Interviewer: The target is a mosGCTL-7-like C-type lectin from Panulirus ornatus: MSLTSLLLLAGAVISVAGQHNQTSRTNVGLTCDPPFYEVGGRCLLIDFDDFSTWEGMRAFCQSLGGDLVKIDSGDLFSAIVRYLHDNARPDFYYWIGATDAGHEGSWVWPDGSAVQMGTPFWANFGCDNDQKPSGSDTENCAILDPYLHLYFVDTTCEYDKGFAICEK

The starting minibinder is: MKEELSEEDLAEFKAAVLDDLDNARERFKDRRKGYEFETSSGNYRFRPIHIEEDALLFRLFKGDRKFYLYYVKGEEPKVYYR

Predicted complex (target, then binder):
Amino acid sequence: MSLTSLLLLAGAVISVAGQHNQTSRTNVGLTCDPPFYEVGGRCLLIDFDDFSTWEGMRAFCQSLGGDLVKIDSGDLFSAIVRYLHDNARPDFYYWIGATDAGHEGSWVWPDGSAVQMGTPFWANFGCDNDQKPSGSDTENCAILDPYLHLYFVDTTCEYDKGFAICEK
Amino acid sequence: MKEELSEEDLAEFKAAVLDDLDNARERFKDRRKGYEFETSSGNYRFRPIHIEEDALLFRLFKGDRKFYLYYVKGEEPKVYYR
């Protein structure tokens, strides 16, 4: 049978049955522990049923074994924004892990690493090129702002209508 | 008090809502819609959170109690409490 001539070369879905170690494990994919799922190569949970302050949403993420998301690459940022538009509510505010509350003017992620400032993540808007973060000592938490295309904006950590993007 | 989703309720949910994963993926693709499901122990509300090729993740509500339910085709659903 000419189809079984594939015994010499596995490439079809029905490769050589079982006797040959042809399937080297080249498939190393990200596996996320539920309820987290893959977004942009990371394990995220984007929940739009619960909203609160920055600390409230951080506590929510931590109760699930994670923390607020660390958006440390343009690829991840693009993947999150696309995910929100395709699968969730892009018209909501979403808390992220960046804060300068413990280090005024020095923005850090939950793991203490530095937040990349300026473009491409932080909003810049208006005719006056209003670059976020504003430098205000009362706006110490970062949020994705749906009115500014989900770019990062600093706001009061007490704003209580932000949803969460959690990461584990 | 924390065990709100009984094995019986879970079985009813699977049979009525997840009887065919392909149909469930199509029924629940609008992640903004809420749905309801009634069991002998009461009414649940639920919302799809994430859809994969062979899996669904739901947010379930019964009264003030909340759950995540992760269903993989051919496996028993898993429940996660908030």

Where do they meet?

Designer: Mainly along the binder's strands, which face a hydrophobic target patch around P34, P35 and Y37 and an acidic stretch at D47, D49 and D50. A binder loop reaches target N87 and R89. Every structure and binding effect here is computed, not measured. Each design modifies the best design so far, and its replacements are kept only if predicted binding improves.

Interviewer: Evaluate R31->M/R32->D/R47->Y/H50->V. Binder R31, R47 and H50 make polar bonds to target N87, D49 and Y83 respectively, while R32 lies against target R89.

Designer: A far worse binder, by prediction, with no reliable pose. Losing the hydrogen bonds and salt bridge together may be too much.

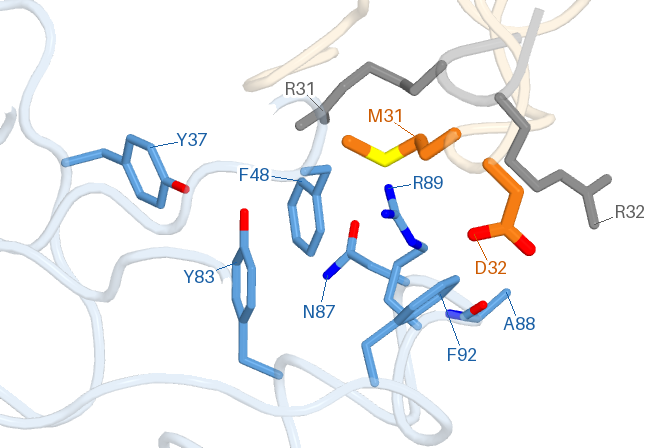
R31->M/R32->D near target N87 and R89, with old side chains gray, new ones orange and target residues blue. Here and below, any dashes link polar atoms that lie close in one sampled model; a bond that most other predictions lack is treated as absent in the text.

Interviewer: Label R47->K/E52->L/L57->Y/Y70->F as gain, loss or neutral. R47 pairs with target D49, E52 grazes target Y37, and L57 and Y70 cover the hydrophobic patch.

Designer: A predicted loss. The placement is too uncertain to blame any one replacement.

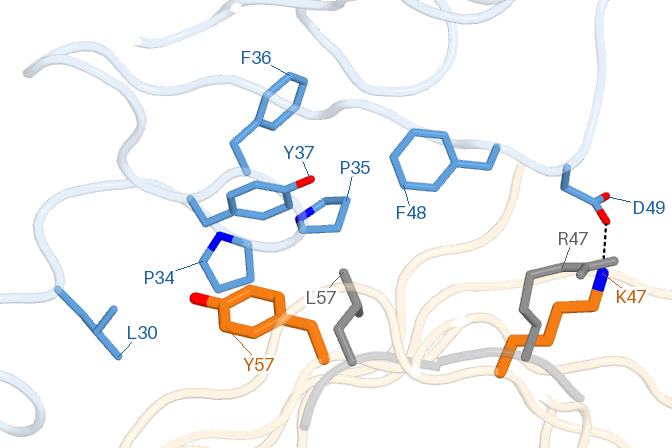
L57->Y/R47->K near target P35, Y37, F48 and D49.

Interviewer: Is L21->F/G34->L/T39->S/P48->L predicted to bind less well? None of the original residues steadily touches the target.

Designer: No, it is predicted to bind far better and becomes the best design so far. The pose shifts, L34 brushes target D49, and binder R32 escapes its like-charge proximity to target R89. Relieved repulsion or a reshaped backbone might help, but direct contacts explain little.

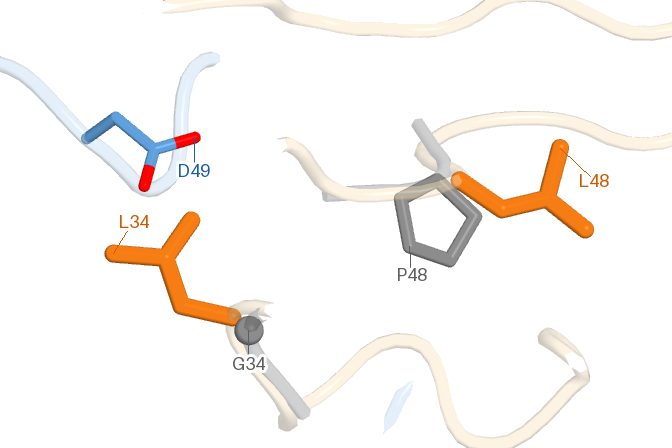
G34->L/P48->L with target D49, the old binder overlaid on the new pose.

Interviewer: Rate L34->A/F61->Y/R82->E for predicted affinity. L34 and F61 touch target D49, the former barely. R82 now pairs with target D50 and rests on target F60.

Designer: Negative, the prediction says. Y61 gains a hydrogen bond to target D49, but E82 loses the salt bridge, and binder R31 releases target N87. Another acid probably suits this acidic region poorly.

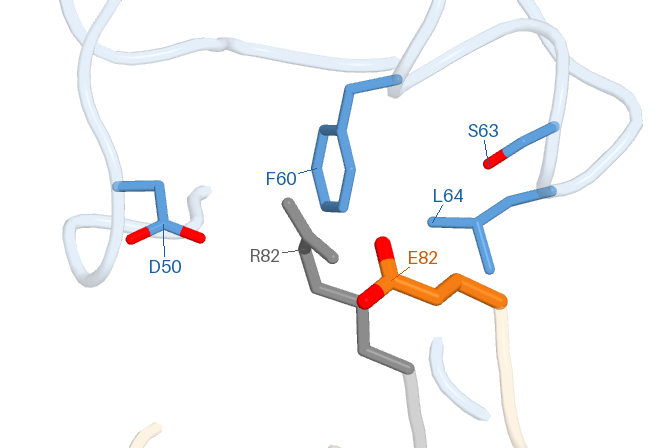
R82->E near target D50, F60 and L64.

Interviewer: Evaluate R32->Y/E52->T/D54->N/K78->R. R32 leans on target R89, E52 pairs with target R25, D54 skims that arginine, and K78 has no steady partner.

Designer: A worse binder, as modelled. Y32 hydrogen-bonds to the backbone of target A88, but the salt bridge disappears and binder Y80 leaves target P35. Those losses may outweigh the gain.

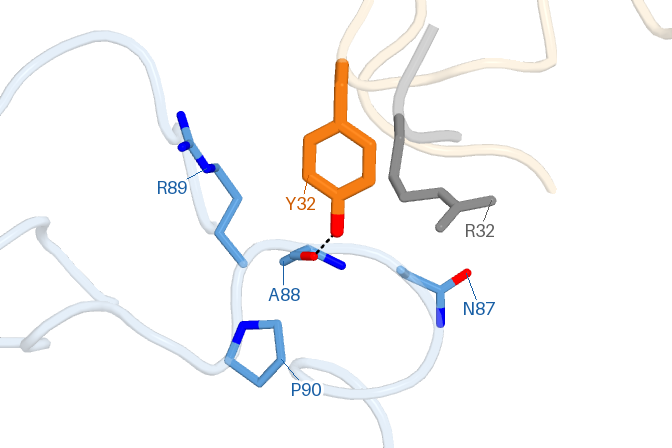
R32->Y beside target A88 and R89.

Interviewer: How would you label F28->S/E36->R/E52->L/E76->Q? Only E52 has a steady partner, target R25.

Designer: A large predicted loss. The pose moves, and L52 merely grazes target G29. The missing salt bridge may matter, as might removing F28's bulk from a binder helix.

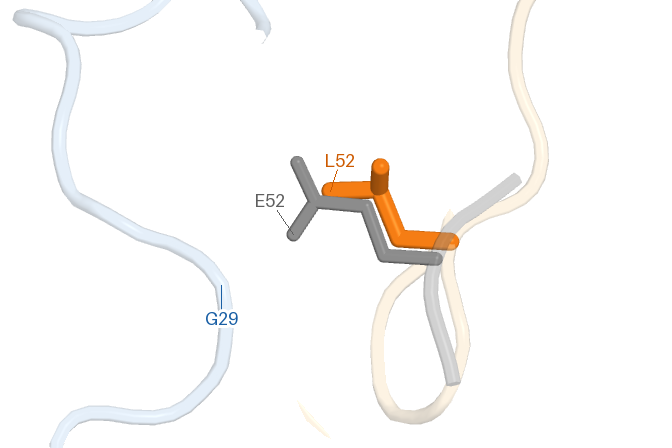
E52->L near target G29, the old binder overlaid on the new pose.

Interviewer: Is E12->F/R27->W/R31->Q/H50->W expected to bind less well? R31 hydrogen-bonds to target N87, and H50 to target Y83 while touching target Y37. The others lack steady contacts.

Designer: Yes, far less well in the prediction. W50 keeps Y37 but loses Y83, perhaps through its bulk. Binder R32 takes over the N87 bond, while Y80 slips off target P35.

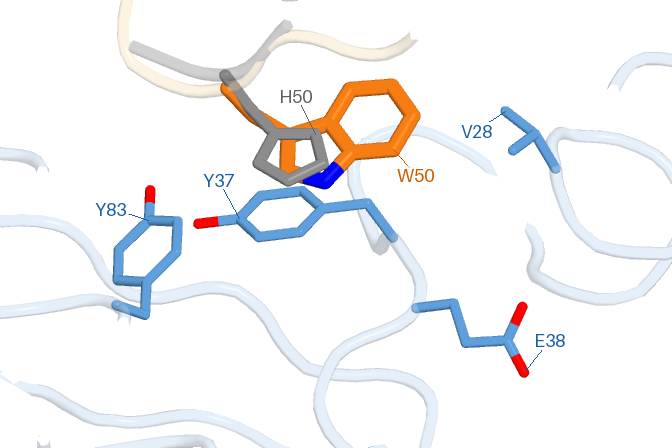
H50->W near target Y37 and Y83, the old binder overlaid on the new pose.

Interviewer: Rate A11->E/R32->I/H50->Q/K78->V. R32 touches target R89, H50 meets both target tyrosines, and the others have no steady partners.

Designer: Strongly negative for computed affinity. The binder sits differently, I32 loses contact, and Q50 retains only target Y37. Histidine's ring may fit this spot better.

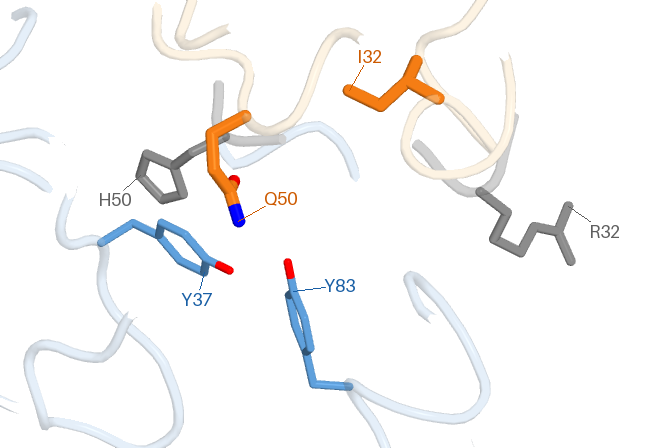
H50->Q/R32->I with target Y37 and Y83, the old binder overlaid on the new pose.

Interviewer: Evaluate L10->F/L57->Y/E75->T. L57 lies against target P35 and Y37, E75 brushes target H20, and L10 has no lasting contact.

Designer: A far worse binder is predicted. Y57 holds Y37 but loses P35 as the pose shifts, suggesting that leucine's smaller shape fits better.

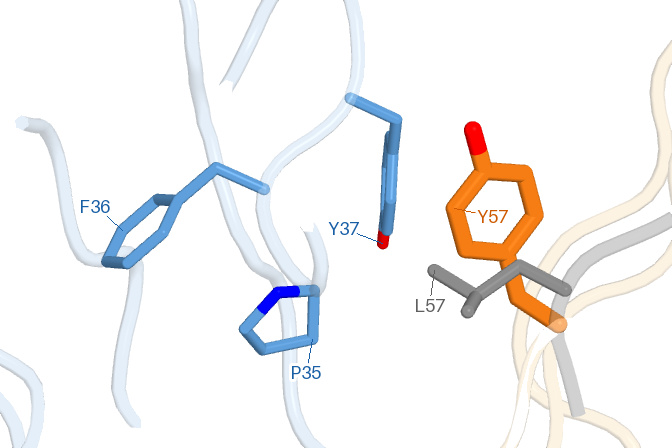
L57->Y near target P35 and Y37, the old binder overlaid on the new pose.

Interviewer: What label fits E12->L/Y68->N/E76->M? Only Y68 makes steady contact, covering target P35, L45 and L64.

Designer: A large computed loss, without a dependable pose. Small, polar asparagine probably cannot cover that hydrophobic surface as an aromatic ring does.

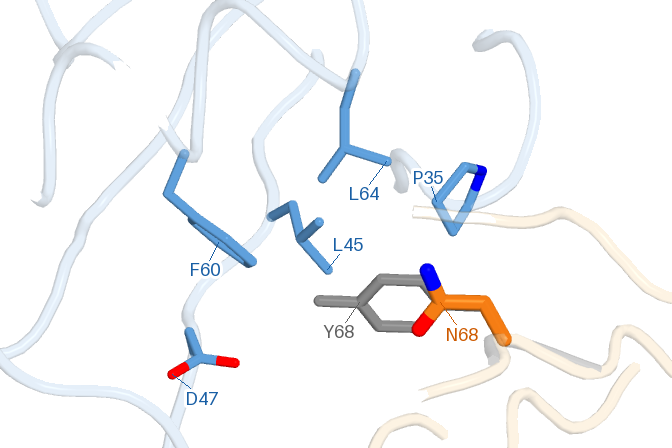
Y68->N near target P35, L45 and L64, the variant overlaid on the earlier pose.

Interviewer: Is E7->D/R32->G/H50->R predicted to bind less well? E7 has no steady partner, R32 meets target R89, and H50 meets target Y37 and Y83.

Designer: Yes, predicted binding is far weaker. R50 trades Y83 for a hydrogen bond to the backbone of target E38, and binder R59 gains a salt bridge to target D49. That apparently cannot compensate, with binder positions 31 and 32 also letting go of target N87 and R89.

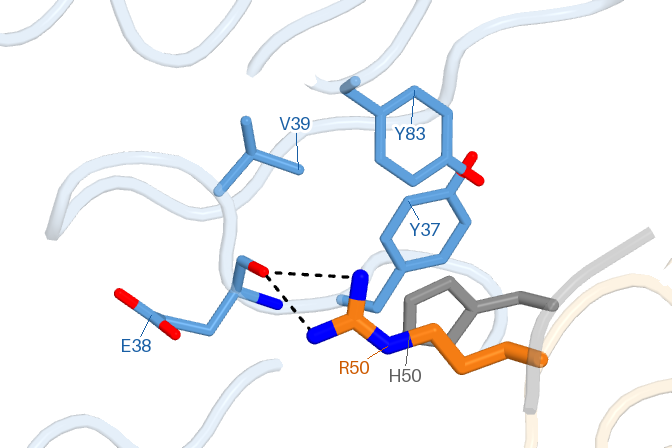
H50->R near target Y37, E38 and Y83.

Interviewer: Rate F28->H/F37->I/E75->D. Neither phenylalanine steadily touches the target, and E75 skims target H20.

Designer: Strongly negative, as modelled. H28 hydrogen-bonds to target N87 while binder R31 loses that bond, and binder K66 pairs with target D49. The contacts don't explain the drop; the phenylalanines may support the binder's fold.

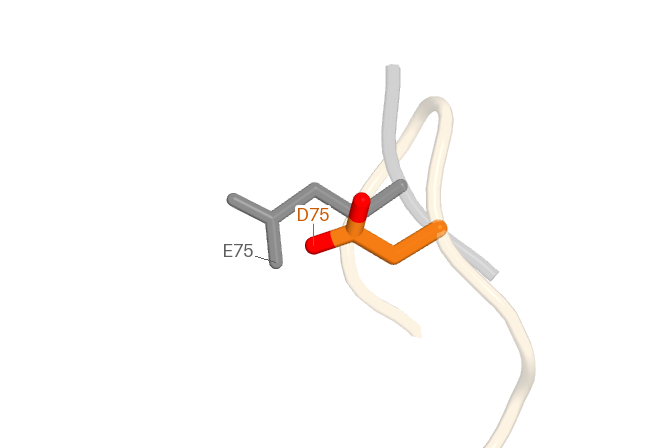
E75->D, the old binder overlaid on the new pose, with no target residue close enough to draw.

Interviewer: Evaluate F28->Y/R31->K/E76->A. Only R31 has a steady contact, its hydrogen bond to target N87.

Designer: A worse binder, by prediction. Binder L34 gains target R89 and K66 gains target D49, but K31 holds nothing steadily, which may be the cost.

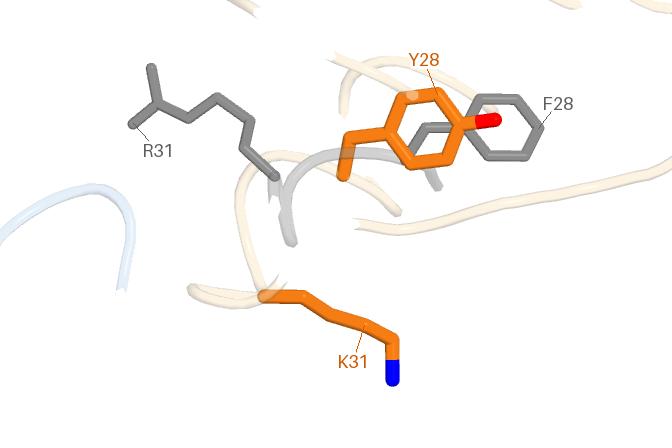
R31->K/F28->Y, the old binder overlaid on the new pose, with no target residue close enough to draw.

Interviewer: Label R31->P/E38->K/E53->P. Again only R31 has a steady partner, target N87.

Designer: A predicted gain, making this the best design so far. P31 nestles against target F48, N87 and A88 in a shifted pose. Its compact ring plausibly more than repays the lost hydrogen bond, though stiffer loops or the charge reversal could contribute.

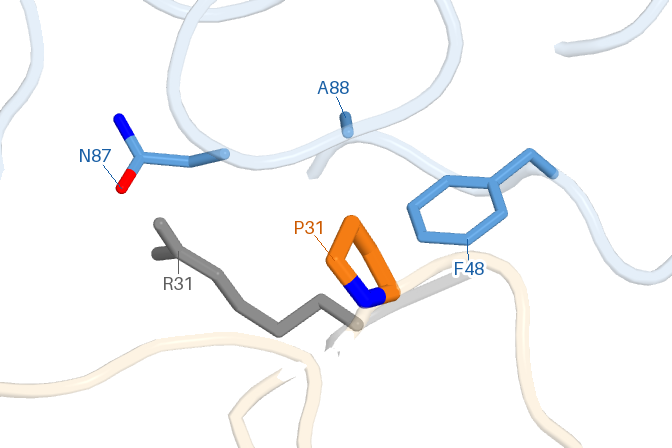
R31->P against target F48, N87 and A88, the old binder overlaid on the new pose.

Interviewer: Is H50->Q/P53->E/Y70->H predicted to bind less well? H50 meets target Y37 and Y83, Y70 rests on target P34, and P53 has no steady contact.

Designer: Yes, it is expected to bind far less well. Q50 and H70 keep those contacts, even the hydrogen bond to Y83. However, binder P31 loses target F48 and A88, Y68 loses target L64, and R47 nears the like-charged target R89. Poorer packing elsewhere may be responsible.

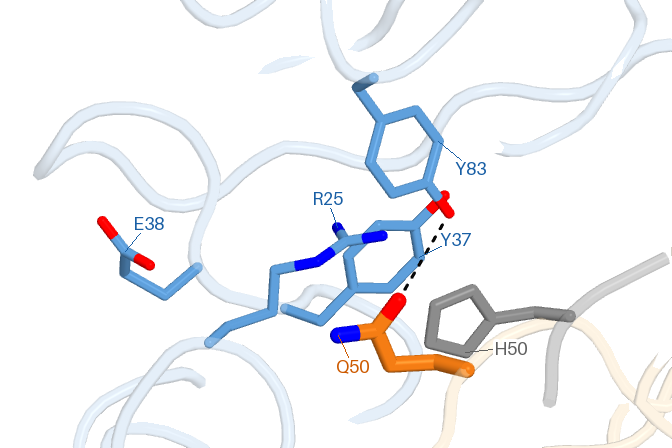
H50->Q near target Y37 and Y83.

Interviewer: Rate E52->M/L57->F/K73->R. E52 now grazes target Y37, L57 touches target P35 and Y37, and K73 lacks a steady partner.

Designer: Strongly negative for predicted affinity. Yet F57 adds target P34, and binder R59 and Y68 gain polar bonds to target D47, so the contacts leave this unexplained.

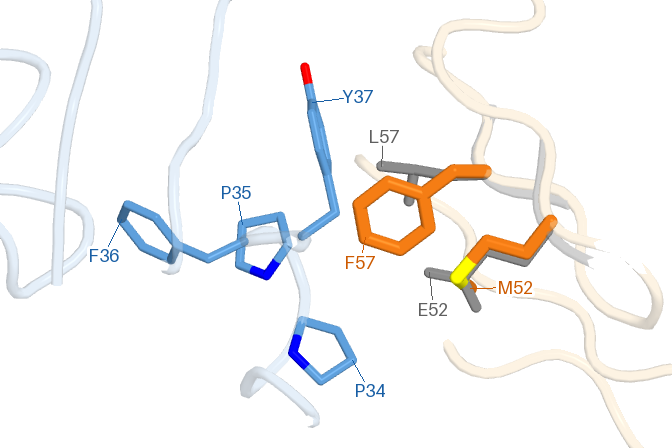
L57->F/E52->M near target P34, P35 and Y37, the old binder overlaid on the new pose.

Interviewer: Which design is best overall?

Designer: The one combining L21->F/G34->L/T39->S/P48->L with R31->P/E38->K/E53->P. It has a confidently modelled interface and far better predicted binding than the start: MKEELSEEDLAEFKAAVLDDFDNARERFKDPRKLYEFKSSSGNYRFRLIHIEPDALLFRLFKGDRKFYLYYVKGEEPKVYYR

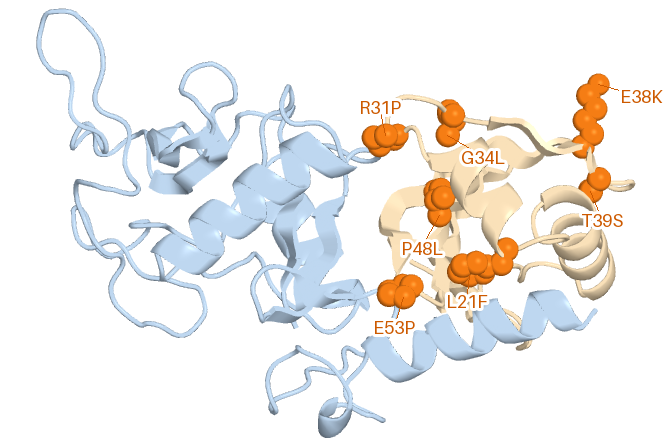
The final complex, target pale blue and binder pale orange, with side chains that differ from the start as orange spheres.

Interviewer: What does this target want from a binder?

Designer: The predictions favor binder L57 and the aromatic rings of Y68, Y70 and Y80 over the target's hydrophobic patch, with H50 against target Y37 and Y83. They favor positive R47, R59 and K66 facing target D49 and D50, and compact P31 against target F48, N87 and A88.

Replacements always came in groups, so individual credit is uncertain. Still, the predictions argue against replacing binder H50 or F28, enlarging L57, shrinking Y68, making position 82 acidic, or giving up existing packing for an extra polar bond.